The starting design is a nanobody modelled against Dirigent protein 4 from Arabidopsis thaliana.

Target sequence: EYFSETRPITPKQLVVTNLHFFFHDTLTAPNPSAILIAKPTHTRGDNDSSPSPFGSLFALDDPLTVGPDPKSEKIGNARGMYVSSGKHVPTLTMYVDFGFTSGKFNGSSIAVFSRNTITEKEREVAVVGGRGRFRMARGVAQLNTYYVNLTNGDAIVEYNVTLYHY

Starting nanobody: QVQLVESGGALVQPGGSLRLSCAASGFTSSLLVYRWYRQAPGKEREWVAAILVSLDMTTYEDSVKGRFTISRDDARNTVYLQMNSLKPEDTAVYYCAASSWPGGGGSSGESDYDHWGQGTQVTVSS

Residues are numbered sequentially along each chain, not by an antibody scheme. All three binding loops meet the target. CDR1 hydrogen-bonds to the target's K87 and H88, while CDR2 lies against its V148, L150 and the loop from T119 to K121. In CDR3, the binder's W101 and Y113 rest on target P53, its D112 forms a salt bridge with target K39, and its backbone pairs with that of target T151 to G153.

The structures are predictions, and every change in binding is computed from them rather than measured. Each design makes one or two replacements in the template, meaning the best nanobody so far.

Does the V53K/P102F design hold onto the target as well as the starting one? No, it is predicted to hold on far less well. Binder V53 has no steady target contact, while P102 shares a backbone hydrogen bond with target G153. The new design cannot be placed reliably on the target. Losing proline's rigidity may unsettle CDR3, but the added lysine could also be responsible.

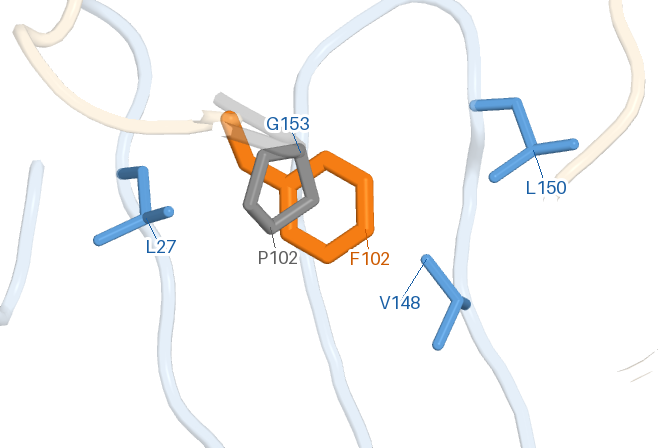
P102F near target L27, V148, L150 and G153, with the old side chain in gray, the new one in orange and the target's residues in blue. Here and below, any dashes link polar atoms that lie close in one sampled model; the discussion ignores those that don't recur across predictions.

Before M57L/T58V goes on the order sheet, does it hurt binding? No, it is essentially neutral in the prediction, and the template stays. Leucine at binder position 57 keeps methionine's contact with target V148 and adds L150, while position 58 only grazes L150 either way. Nearby, binder L52 and L55 lose some packing, so gains and losses may cancel.

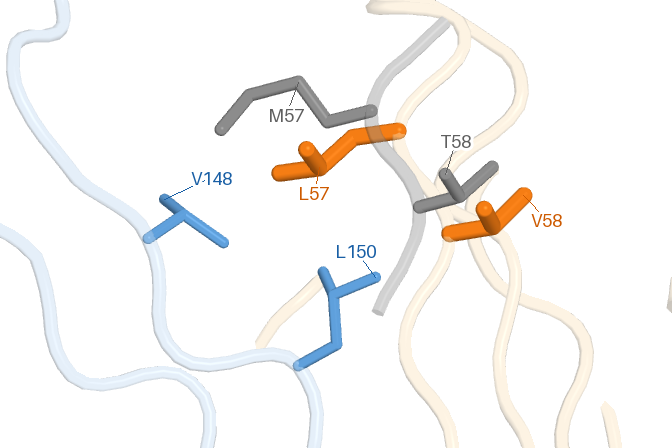
M57L/T58V beside target V148 and L150.

Does G104H/S107N improve or worsen binding? It improves predicted binding and becomes the template. The nanobody shifts, and its position 104 trades a backbone hydrogen bond with target N152 for packing against P53. Binder position 107 moves from brushing target T151 to brushing target L27 and its surroundings. Histidine offers a packing surface that glycine lacks, but this design cannot divide the credit between the replacements.

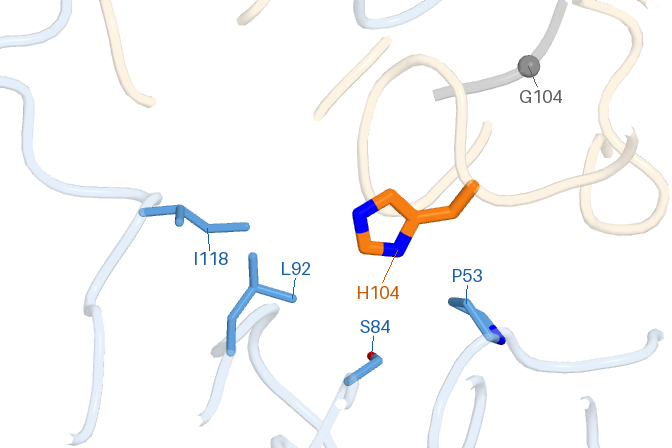
G104H among target P53, S84, L92 and I118, with the old binder laid onto the new pose.

Does S30N/W101Y keep the template's grip? No, the modelled grip is far weaker. In the template, binder W101 sits against target P90, I118 and T119. Tyrosine keeps P90 and I118 and adds contacts, including hydrogen bonds to target S84 and the T91 backbone. Binder N30 keeps a backbone bond to target H88, but the pose shifts and binder T28 and S29 lose their hydrogen bonds. New bonds at one site evidently do not guarantee a better interface.

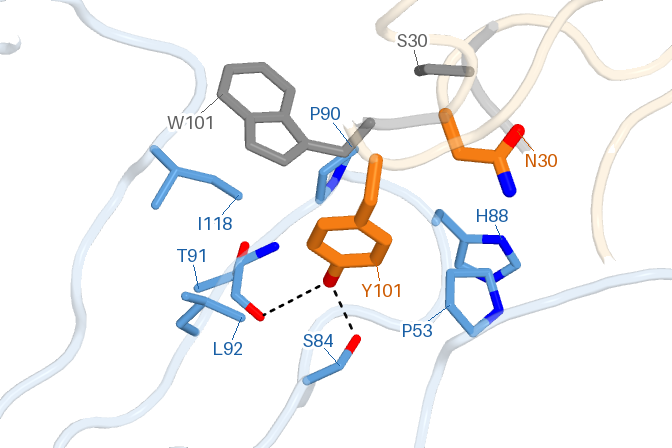
S30N/W101Y with target P53, S84, H88, P90, T91, L92 and I118.

Would ordering R35H/H104L mean giving up some binding? No, it is predicted to help, and this design becomes the template. Binder H35, like the arginine, bonds to the target's L150 backbone and touches T151. Binder L104 keeps target P53, reaches L92 and makes a backbone hydrogen bond to S56. CDR3 also gains contacts with target T151 and N152, although CDR1 loses some. Since the contacts at 35 are unchanged, leucine's fit to a nonpolar patch is the likelier explanation, though it is not isolated here.

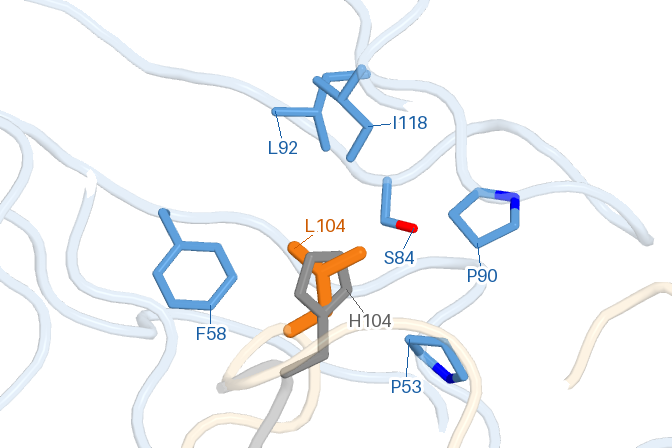
H104L among target P53, F58, S84, P90, L92 and I118.

Does N107S help or harm binding? Binding is computed to be far worse, so asparagine stays. Neither residue holds a steady target contact, and direct contacts do not explain the result. The pose shifts, with binder W101 leaving target P90 and T119 and binder P102 leaving target L150. Asparagine may therefore help to shape CDR3.

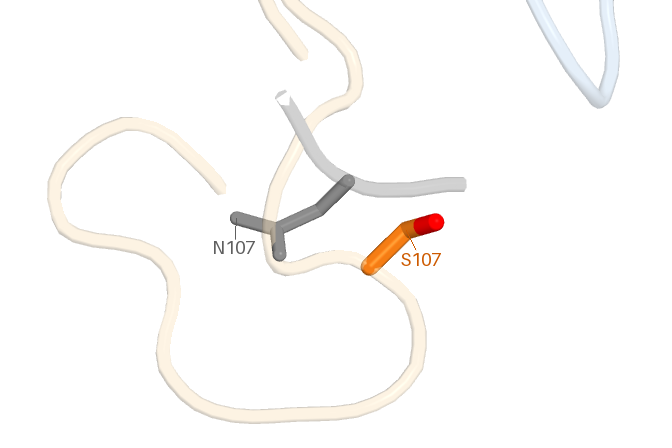
N107S, with no target residue close enough to be drawn.

Does the V33L design hold on as well as before? Yes, and slightly better by prediction, so it becomes the template. Both side chains only skim target L150. Elsewhere, binder T28 and S30 regain hydrogen bonds to target H88, while binder L55 loses target T145. The larger side chain may help indirectly by settling CDR1.

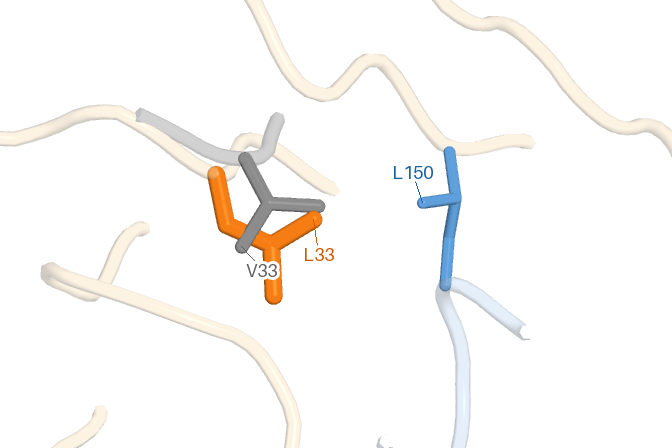
V33L beside target L150.

Before Y113S is ordered, is there a cost to binding? Yes, predicted binding suffers greatly. Binder Y113 lies along target P51, S52 and P53 and hydrogen-bonds to S56. Serine makes no lasting contact, the pose shifts, and CDR1 loses hydrogen bonds to target H88. Serine has a hydroxyl too, but presumably lacks both the reach and the flat ring that suits proline surfaces.

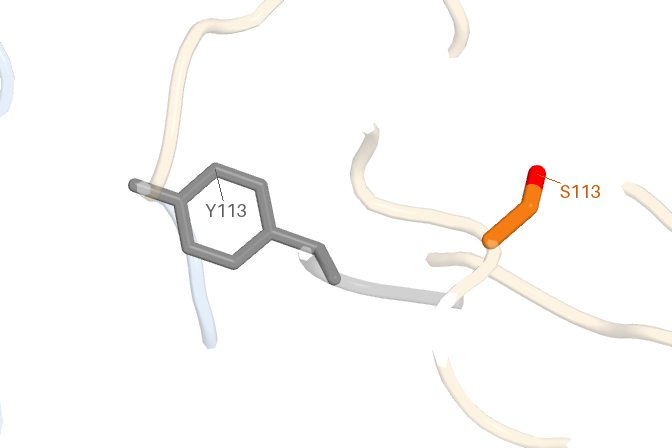
Y113S, with the old binder laid onto the new pose and no target residue near enough to be drawn.

Does L52K strengthen or weaken binding? It weakens modelled binding sharply. Binder L52 rests against target L150, and with lysine there, no dependable placement of the nanobody emerges. A likely reason is the cost of putting a charge into a contact between two leucines.

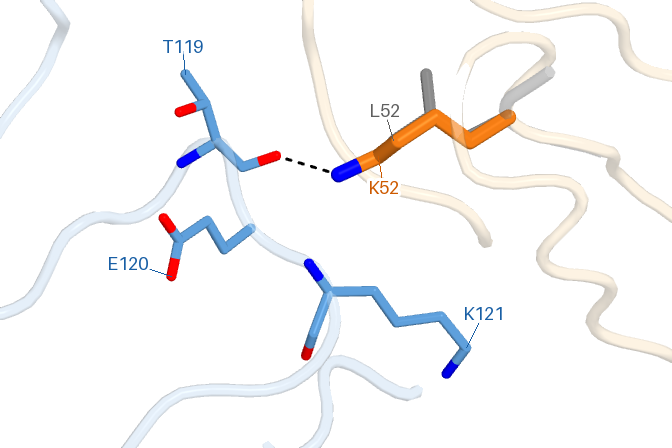
L52K with target T119, E120 and K121, the old binder laid onto the new pose.

Does H35R/L104G hold the target as firmly as the template does? No, it is expected to hold less firmly. Binder R35 bonds to the backbone of target L150 and T151, where histidine leans on T151. Binder G104 gives up leucine's contact with target P53 and its backbone bond to S56, and the pose shifts. The lost packing is a plausible cause, although both positions change together.

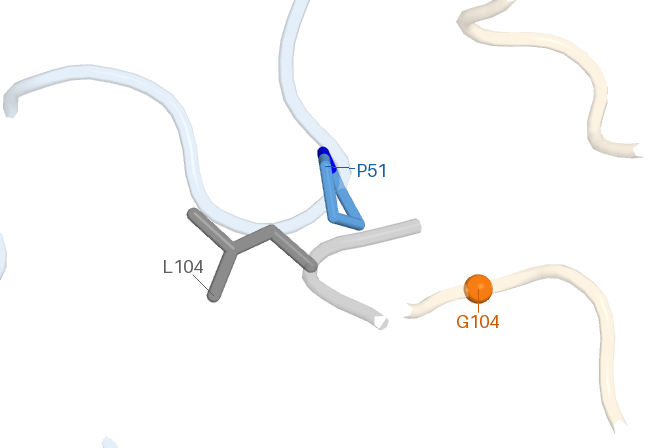
L104G near target P51, with the old binder laid onto the new pose.

If S54D/G103W goes on the order sheet, does binding suffer? No, the prediction is essentially neutral, and the template stays. Binder position 54 touches target T119 either way. Tryptophan at 103 spreads over target V148, L150, N152 and G153, where glycine makes only glancing contacts. Yet binder H35 loses target T151 and binder W101 loses T119, so the extra bulk may simply trade one set of contacts for another.

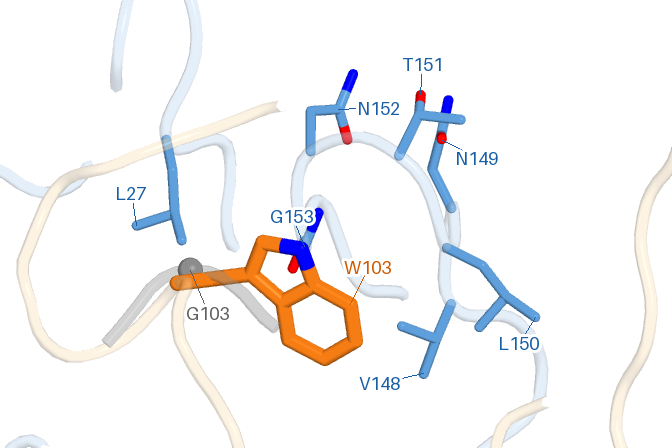
G103W beside target L27 and the stretch from V148 to G153.

Does L104G alone improve or worsen binding? It probably worsens it, though the prediction is uncertain. Glycine scarcely reaches target P53 and lacks the backbone bond to S56, and binder M57 loses target L150. Leucine is kept, and the result supports the idea that a side chain here usefully fills space.

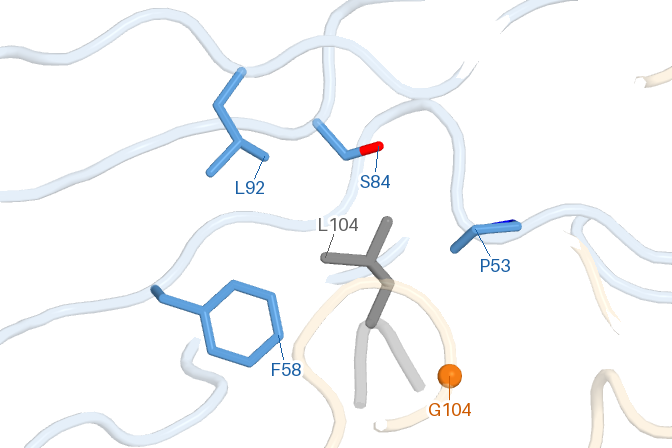
L104G among target P53, F58, S84 and L92.

Does G103F/L104F still hold on as well as the template? No, its predicted hold is far poorer. Binder F103 covers target L150, N152 and G153. Binder F104 keeps the backbone bond to target S56 but leaves P53 for F58, Y82, L92 and I118. Meanwhile, CDR1 loses hydrogen bonds to target H88. Adjacent rings may strain CDR3, although the local contacts alone do not explain so large a loss.

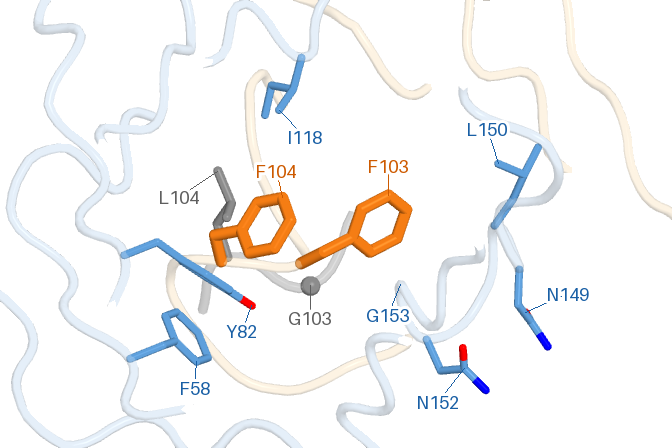
G103F/L104F with target F58, Y82, I118, L150, N152 and G153.

Would an order for H35R alone sacrifice any binding? No, computed binding is about the same, and histidine stays. Arginine exchanges packing against target T151 for a hydrogen bond to its backbone. Either residue appears to serve, which points to binder position 104 as the main influence when the two positions change together.

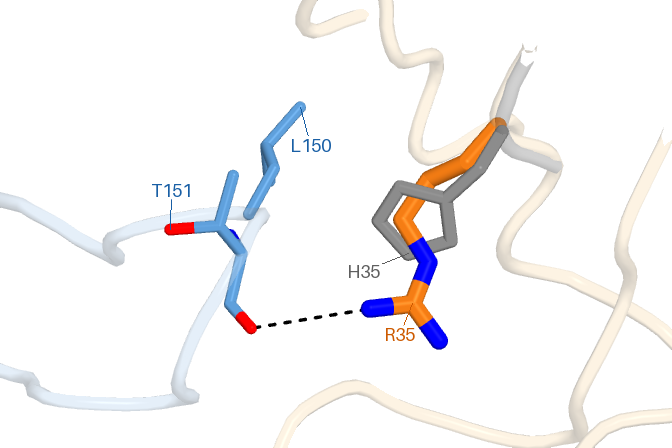
H35R beside target L150 and T151.

Can you tell whether S30N/L104F improves or worsens binding? Neither; it looks neutral in the prediction, and the template stays. Binder N30 touches target H88 without serine's hydrogen bonds. Binder F104 loses the backbone bond to target S56 but keeps P53 and adds S84, P90, L92 and I118. Both replacements are tolerated here, which suggests that the earlier large losses owe more to W101Y and to F103 or its pairing with F104, though neither is tested alone.

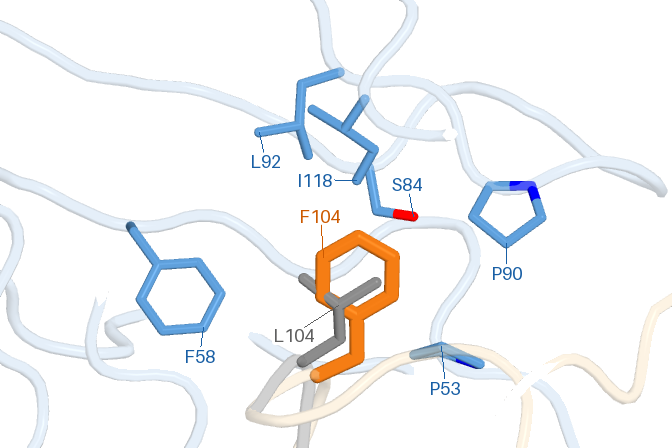
L104F among target P53, F58, S84, P90, L92 and I118.

The best design overall carries V33L/R35H/G104L/S107N. It is predicted to bind far better than the starting nanobody, and its interface is modelled with confidence.

Final nanobody: QVQLVESGGALVQPGGSLRLSCAASGFTSSLLLYHWYRQAPGKEREWVAAILVSLDMTTYEDSVKGRFTISRDDARNTVYLQMNSLKPEDTAVYYCAASSWPGLGGNSGESDYDHWGQGTQVTVSS

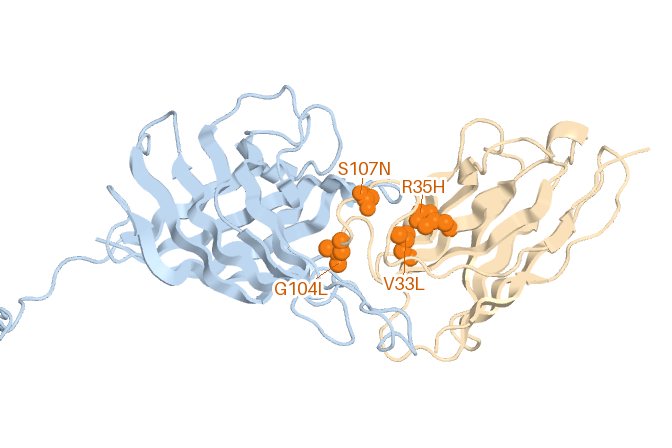
The whole final complex, with the target in pale blue, the binder in pale orange and the side chains that differ from the start as orange spheres.

The predictions favor a binder that covers two largely nonpolar areas of this target. Around target P53, they favor tyrosine at binder position 113, with a ring for packing and a hydroxyl within reach of target S56, and a hydrophobic side chain at 104, where leucine serves and phenylalanine can be tolerated. Binder W101 is best kept against target P90, I118 and T119. Around target V148 and L150, they favor leucine at binder position 52 and methionine or leucine at 57, with P102 alongside. CDR1's hydrogen bonds to target K87 and H88, and the salt bridge from binder D112 to target K39, complete the modelled interface.

Residues with little direct contact matter too: asparagine is strongly preferred to serine at binder position 107, and leucine slightly to valine at 33. Position 35 accepts histidine or arginine. The predictions argue against lysine at 52, serine at 113, phenylalanines at both 103 and 104, the pairs V53K/P102F and S30N/W101Y, and probably glycine at 104.